The target was the leucine-responsive regulatory protein.

Target sequence: MSNSQNKSIDRIDRNILVELQKNARISNIELSKRVGLSPTPCLERVKRLEKEKYIKGYQAILNPQKLEAALLVLVEITLTKTSPDVFDDFSKAVHELDVIQECHLVSGNFDFLLKTRVADMVAYRELLGDTLLRLPAVSESRSYVVMEEVKSTNFLPIKR

Starting minibinder: MSQLEYFVRSVADFLAEELDLTDEQTEVLKDLLRDGRLSVIFSNRPADPSGVSAPGRGYPQVPMPPDEDLSELRAALVAVLAEAAAERRR

All structures and binding outcomes here were computed predictions, not laboratory measurements.

The first mutant, F7Y in the binder's first helix, came out level with the starting design in the prediction. Tyrosine lay against the target's V145 and M147 just as phenylalanine had, and its hydroxyl found no partner. The starting design remained the current lead.

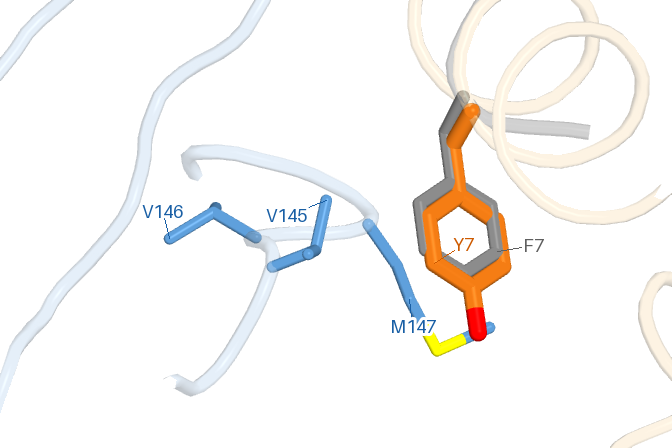
F7Y beside target residues V145, V146 and M147, with the old side chain gray, the new one orange and the target blue. Dashes in these pictures mark polar contacts in a single prediction; the discussion ignores those that don't recur across predictions.

Q3E, a turn earlier in that helix, left computed binding about the same and was not kept. Glutamate preserved glutamine's hydrogen bond to the backbone of the target's E149, but lost the one to its side chain and put negative charge beside both E148 and E149. The binder's L4 also slipped off target M147. The contacts did not explain why this cost so little.

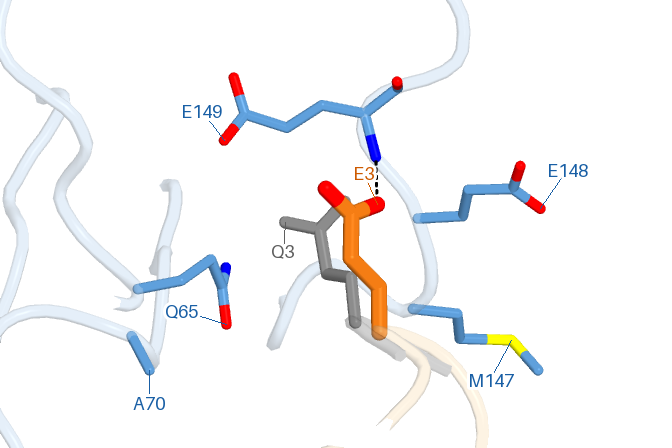
Q3E near the target's M147, E148 and E149.

Pairing S10N in the first helix with P66R in a loop made no real difference in silico, so the current lead stood. Asparagine kept serine's hydrogen bond to the backbone of target M121 and added contact with D120. Position 66 only grazed target R125 as either residue, while the binder's P65 settled against target L128 and G129.

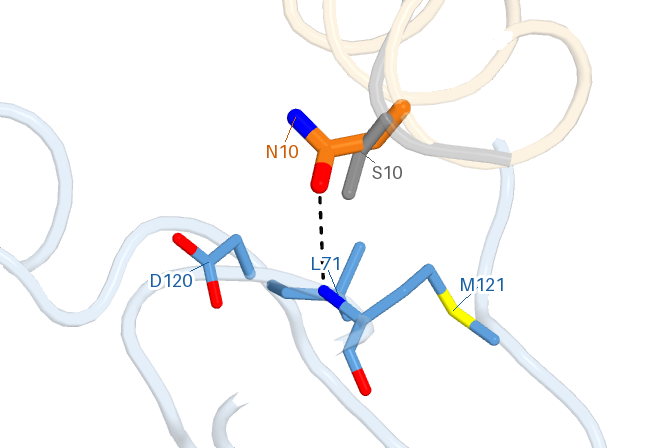
S10N with the target's L71, D120 and M121.

A mutant combining F42S, N44L and Y59W came out far behind in the prediction and was dropped. In the current lead, F42 on the binder's first strand covered target M121 and V145 and paired its backbone with S143. N44, in the following loop, hydrogen-bonded to the target backbone at S139 and S141, whereas Y59 on the second strand had no lasting contact. The mutant could not be placed reliably on the target. Losing the ring at 42 and the amide at 44 was a plausible cause, though neither change was isolated.

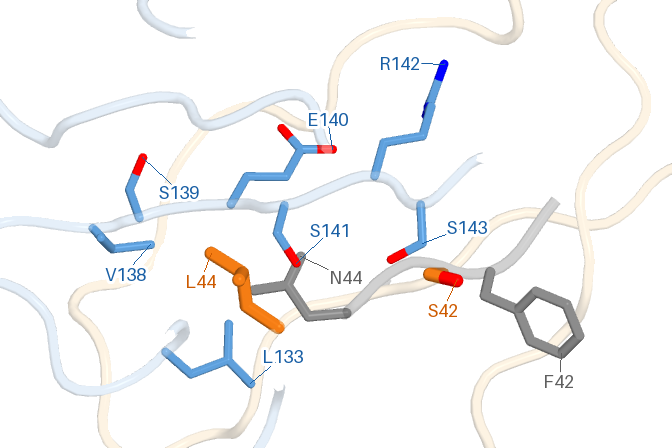
N44L and F42S along target residues S139 to S143.

With F7R, the modelled interface improved. Phenylalanine had offered only nonpolar contact with target V145 and M147. Arginine still leaned on M147, now with L71, and also hydrogen-bonded to the target backbone at A70 and V146 and formed a salt bridge with E149. The binder's V8 gained contact with M147 as Q3 lost E148. A flexible chain with a polar tip seemed to suit this partly polar site better than a ring, despite the target's positive R117 nearby. This mutant became the current lead.

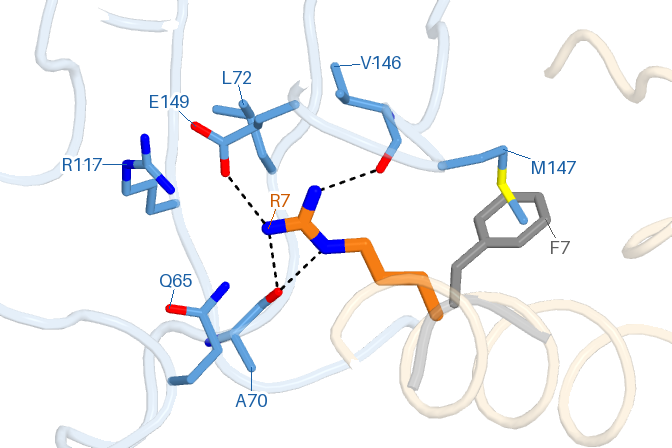
F7R among the target's A70, R117, V146, M147 and E149.

N44Y sent computed binding sharply down and was discarded. The backbone pairing with target S141 survived, and tyrosine rested on L133, but asparagine's side-chain hydrogen bonds to the S139 and S141 backbone disappeared, along with its E140 contact. The binder's S43 also let go of target R142. This lone change suggested that a small amide fitted the edge of the target's strand in a way a bulky ring could not.

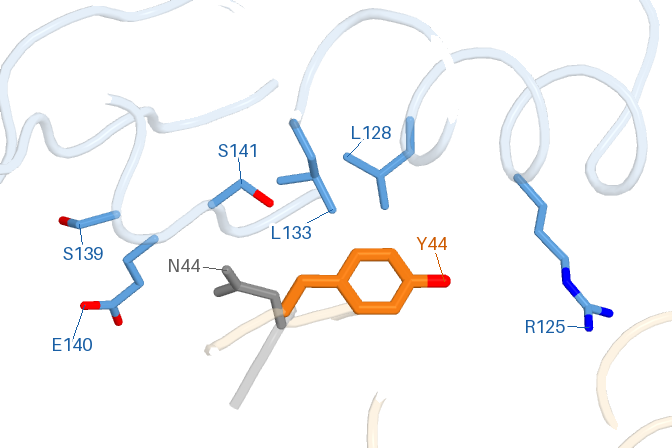
N44Y beside the target's L133, S139, E140 and S141.

Together, L4Y in the first helix and R45W in the loop underperformed in silico, and neither was retained. Tyrosine touched target M147 as leucine had. Tryptophan stayed against target E140 and reached R142, which the binder's S43 stopped touching. Removing a positive charge beside E140 may have hurt, but the two changes could not be separated.

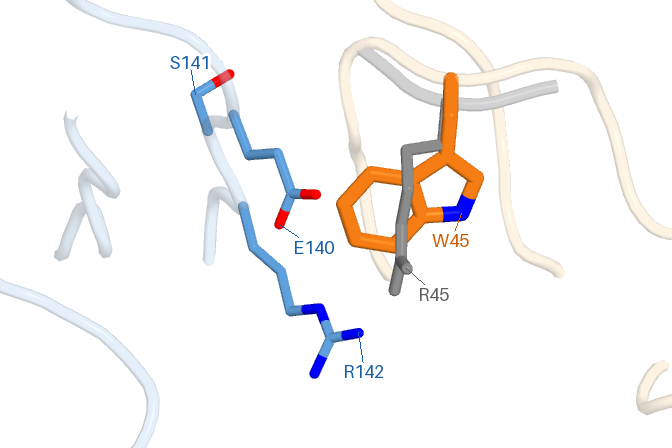
R45W with the target's E140, S141 and R142.

R7T roughly tied with the current lead in the prediction. Threonine held on to target L71 and M147 without arginine's hydrogen bonds or salt bridge. Elsewhere, the binder's Q3 regained target E148 and V8 lost M147. This put F7R in a different light: its benefit may have come as much from removing the aromatic ring as from adding polar bonds. R7 stayed.

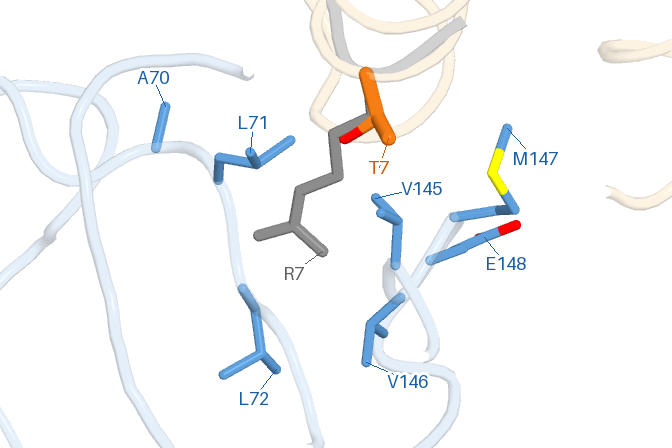
R7T near the target's L71, V145 and M147.

The modelled interface deteriorated badly under E18Y, F42H and M64E, and the mutant was set aside. No dependable binding position emerged, leaving only the old contacts as clues. The binder's helical E18 had formed a salt bridge with target R125, F42 had covered M121 and V145, and loop residue M64 had nestled against Y124, R125 and L128. Removing a charge pair while making two hydrophobic residues more polar was probably too much for this surface.

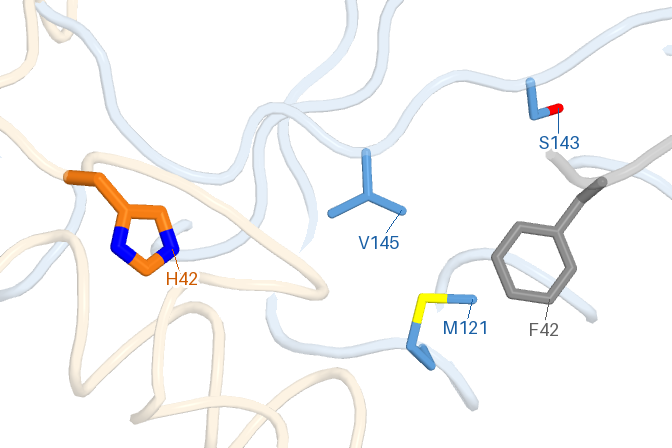
F42H, laid onto the earlier design's pose, beside the target's M121, S143 and V145.

Q3R came out behind in the prediction, so Q3 was kept. Arginine made a salt bridge with target E149 and touched Q65, but gave up glutamine's hydrogen bond to the E149 backbone. The tolerated glutamate had preserved that bond on the earlier lead, suggesting that it mattered more here than complementary charge.

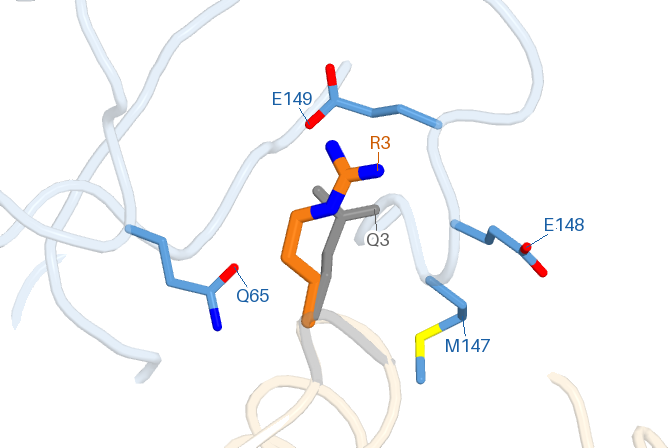
Q3R with the target's Q65, E148 and E149.

Changing F14D, N44R and R45Y at once lowered computed binding steeply, and the current lead stayed. F14 in the first helix had rested on target M121 and R125, N44 had bonded to the strand edge, and R45 had touched E140. The new complex was too uncertain to read. Aspartate was probably a poor substitute for a ring against methionine, and the amide at 44 was gone again, but each change's share was unknown.

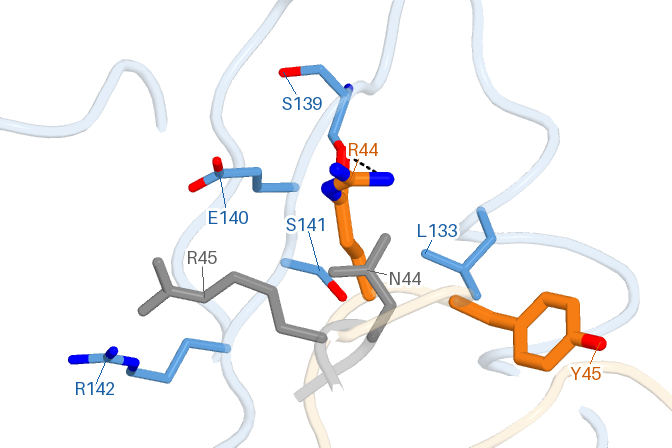
N44R and R45Y near the target's L133 and S139 to R142.

The mutant carrying L4R, S10A and P60L outperformed the current lead in silico. Position 4 traded leucine's contact with target M147 for a salt bridge to E148. Alanine at 10 lost the hydrogen bond to the target's M121 backbone, and position 60, on the second strand, had no consistent contact before or after. The binder's S43 gained a hydrogen bond to the backbone of target S141, while R7, V11 and F42 shed some packing. The new charge pair was an appealing explanation, though never tested alone. All three changes were carried forward.

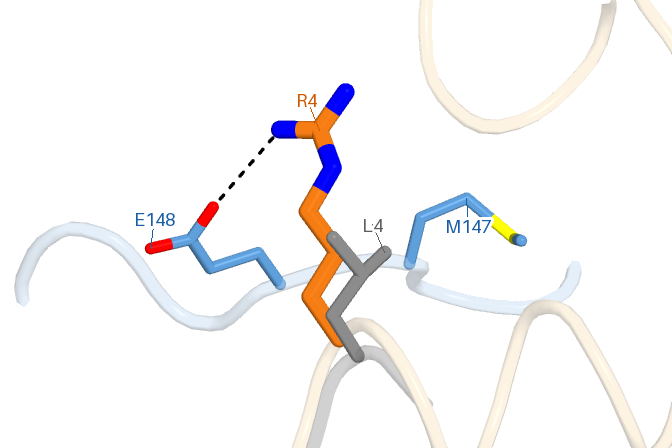
L4R beside the target's M147 and E148.

On this new lead, R7Y was expected to hurt binding and was not adopted. The ring returned to target V145 and M147, sacrificing arginine's backbone hydrogen bonds and its salt bridge with E149. Packing elsewhere shifted in both directions. The result fitted the idea that an aromatic residue suited this spot less well than arginine or threonine.

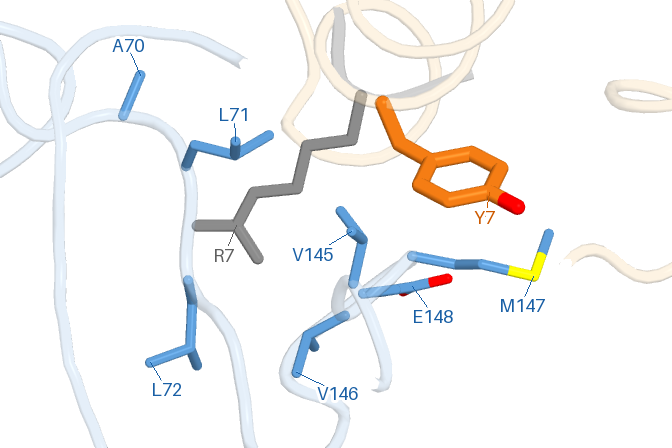
R7Y among the target's A70, V145, V146 and M147.

Computed binding held steady with V8I, in the first helix. Valine had sat against target M147, whereas the larger isoleucine only brushed it. The extra carbon apparently bought nothing, and V8 remained.

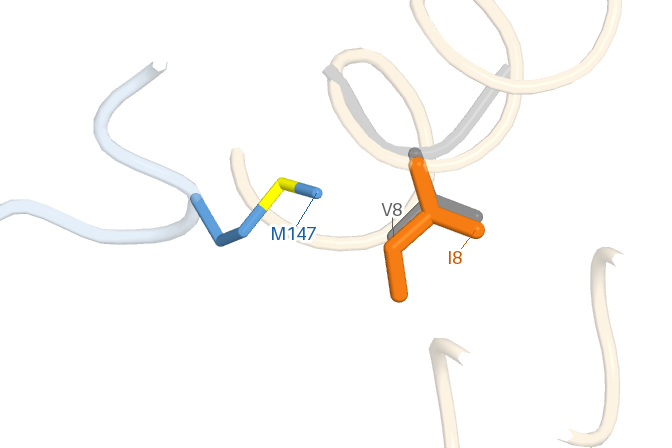
V8I next to the target's M147.

R7K, S43D and N44L together underperformed by a wide margin in silico and were rejected. The prediction settled on no trustworthy arrangement. Lysine kept the charge at 7 but lacked the branched tip with which arginine could reach target A70, V146 and E149. Aspartate replaced a serine that had bonded to target S141, and leucine's side chain could not reproduce asparagine's hydrogen bonds. Position 44 was again a suspect, though not the only one.

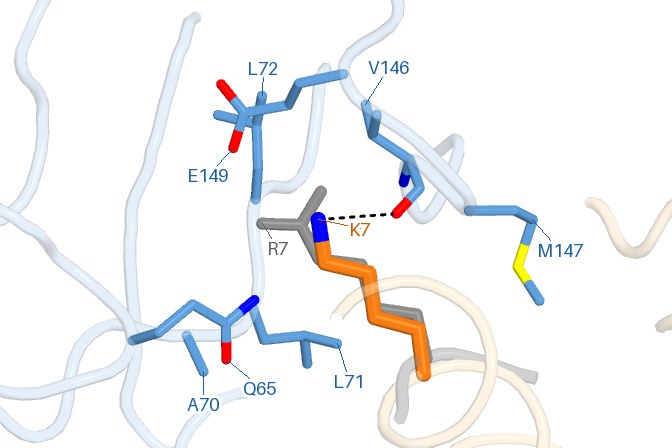
R7K near the target's A70, V146, M147 and E149.

With Y6R and P66R, computed binding went up, and both changes joined the current lead. Y6 in the first helix had touched target A70 and hydrogen-bonded to the A119 backbone, yet R6 merely skimmed Q65, and R66 lost even proline's faint contact with R125. The gains lay elsewhere: the binder's F42 recovered target V145, and P65 met L128 and G129. P66R had accompanied the same P65 contacts earlier without a benefit, so the contacts did not fully explain this result.

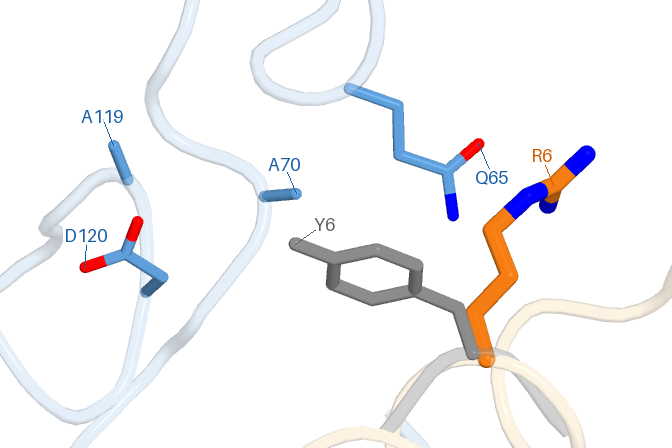
Y6R with the target's Q65, A70, A119 and D120.

A mutant with R4Y, F42E and P65Y fell far behind in the prediction and was not kept. It had no reliable placement on the target. The changes removed the charge paired with target E148, put an acid where a ring had covered M121 and V145, and replaced the proline lying against L128, G129 and L133. Any of these could have contributed.

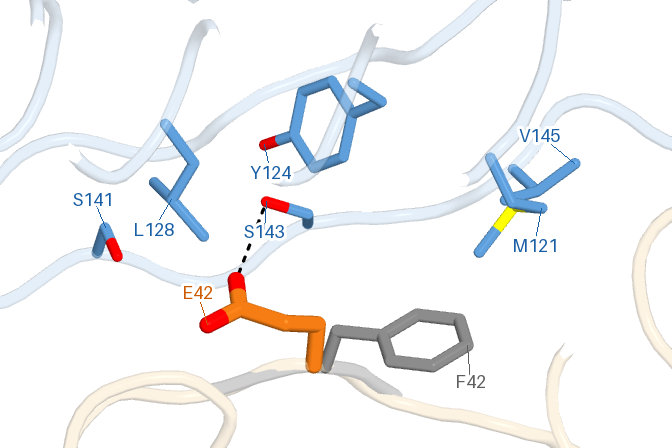
F42E among the target's M121, Y124, S143 and V145.

The best design overall carried L4R, Y6R, F7R, S10A, P60L and P66R. It came out far ahead of the start in the prediction, with a confidently modelled interface.

Final sequence: MSQRERRVRAVADFLAEELDLTDEQTEVLKDLLRDGRLSVIFSNRPADPSGVSAPGRGYLQVPMPRDEDLSELRAALVAVLAEAAAERRR

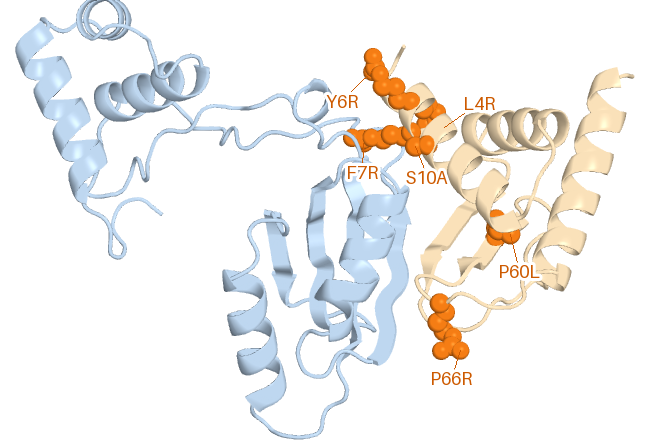
The whole final complex, with the target pale blue, the binder pale orange and side chains that differ from the start as orange spheres.

The predictions favored a binder that paired its backbone with the target's strand at S141 and S143, with asparagine at binder position 44 adding side-chain hydrogen bonds. Around that pairing, they favored hydrophobic cover: binder F14 and F42 on target M121, V8 and V11 around target M147, and M64 and P65 along the target's helical surface from Y124 to L133, with binder E18 pairing with target R125. Every mutant that replaced F42 or N44 did far worse in silico, although only N44 was changed alone.

Near the target's acidic E148 and E149, the preferred binder had glutamine at 3 and arginines at 4 and 7, with threonine about as good at 7 and the evidence for R4 coming only from combined changes. The predictions argued against an aromatic ring at 7, a bulky replacement at 44 and, less directly, polar substitutes for the hydrophobic residues. They also discouraged arginine at 3, where a backbone hydrogen bond appeared to be worth more than a salt bridge.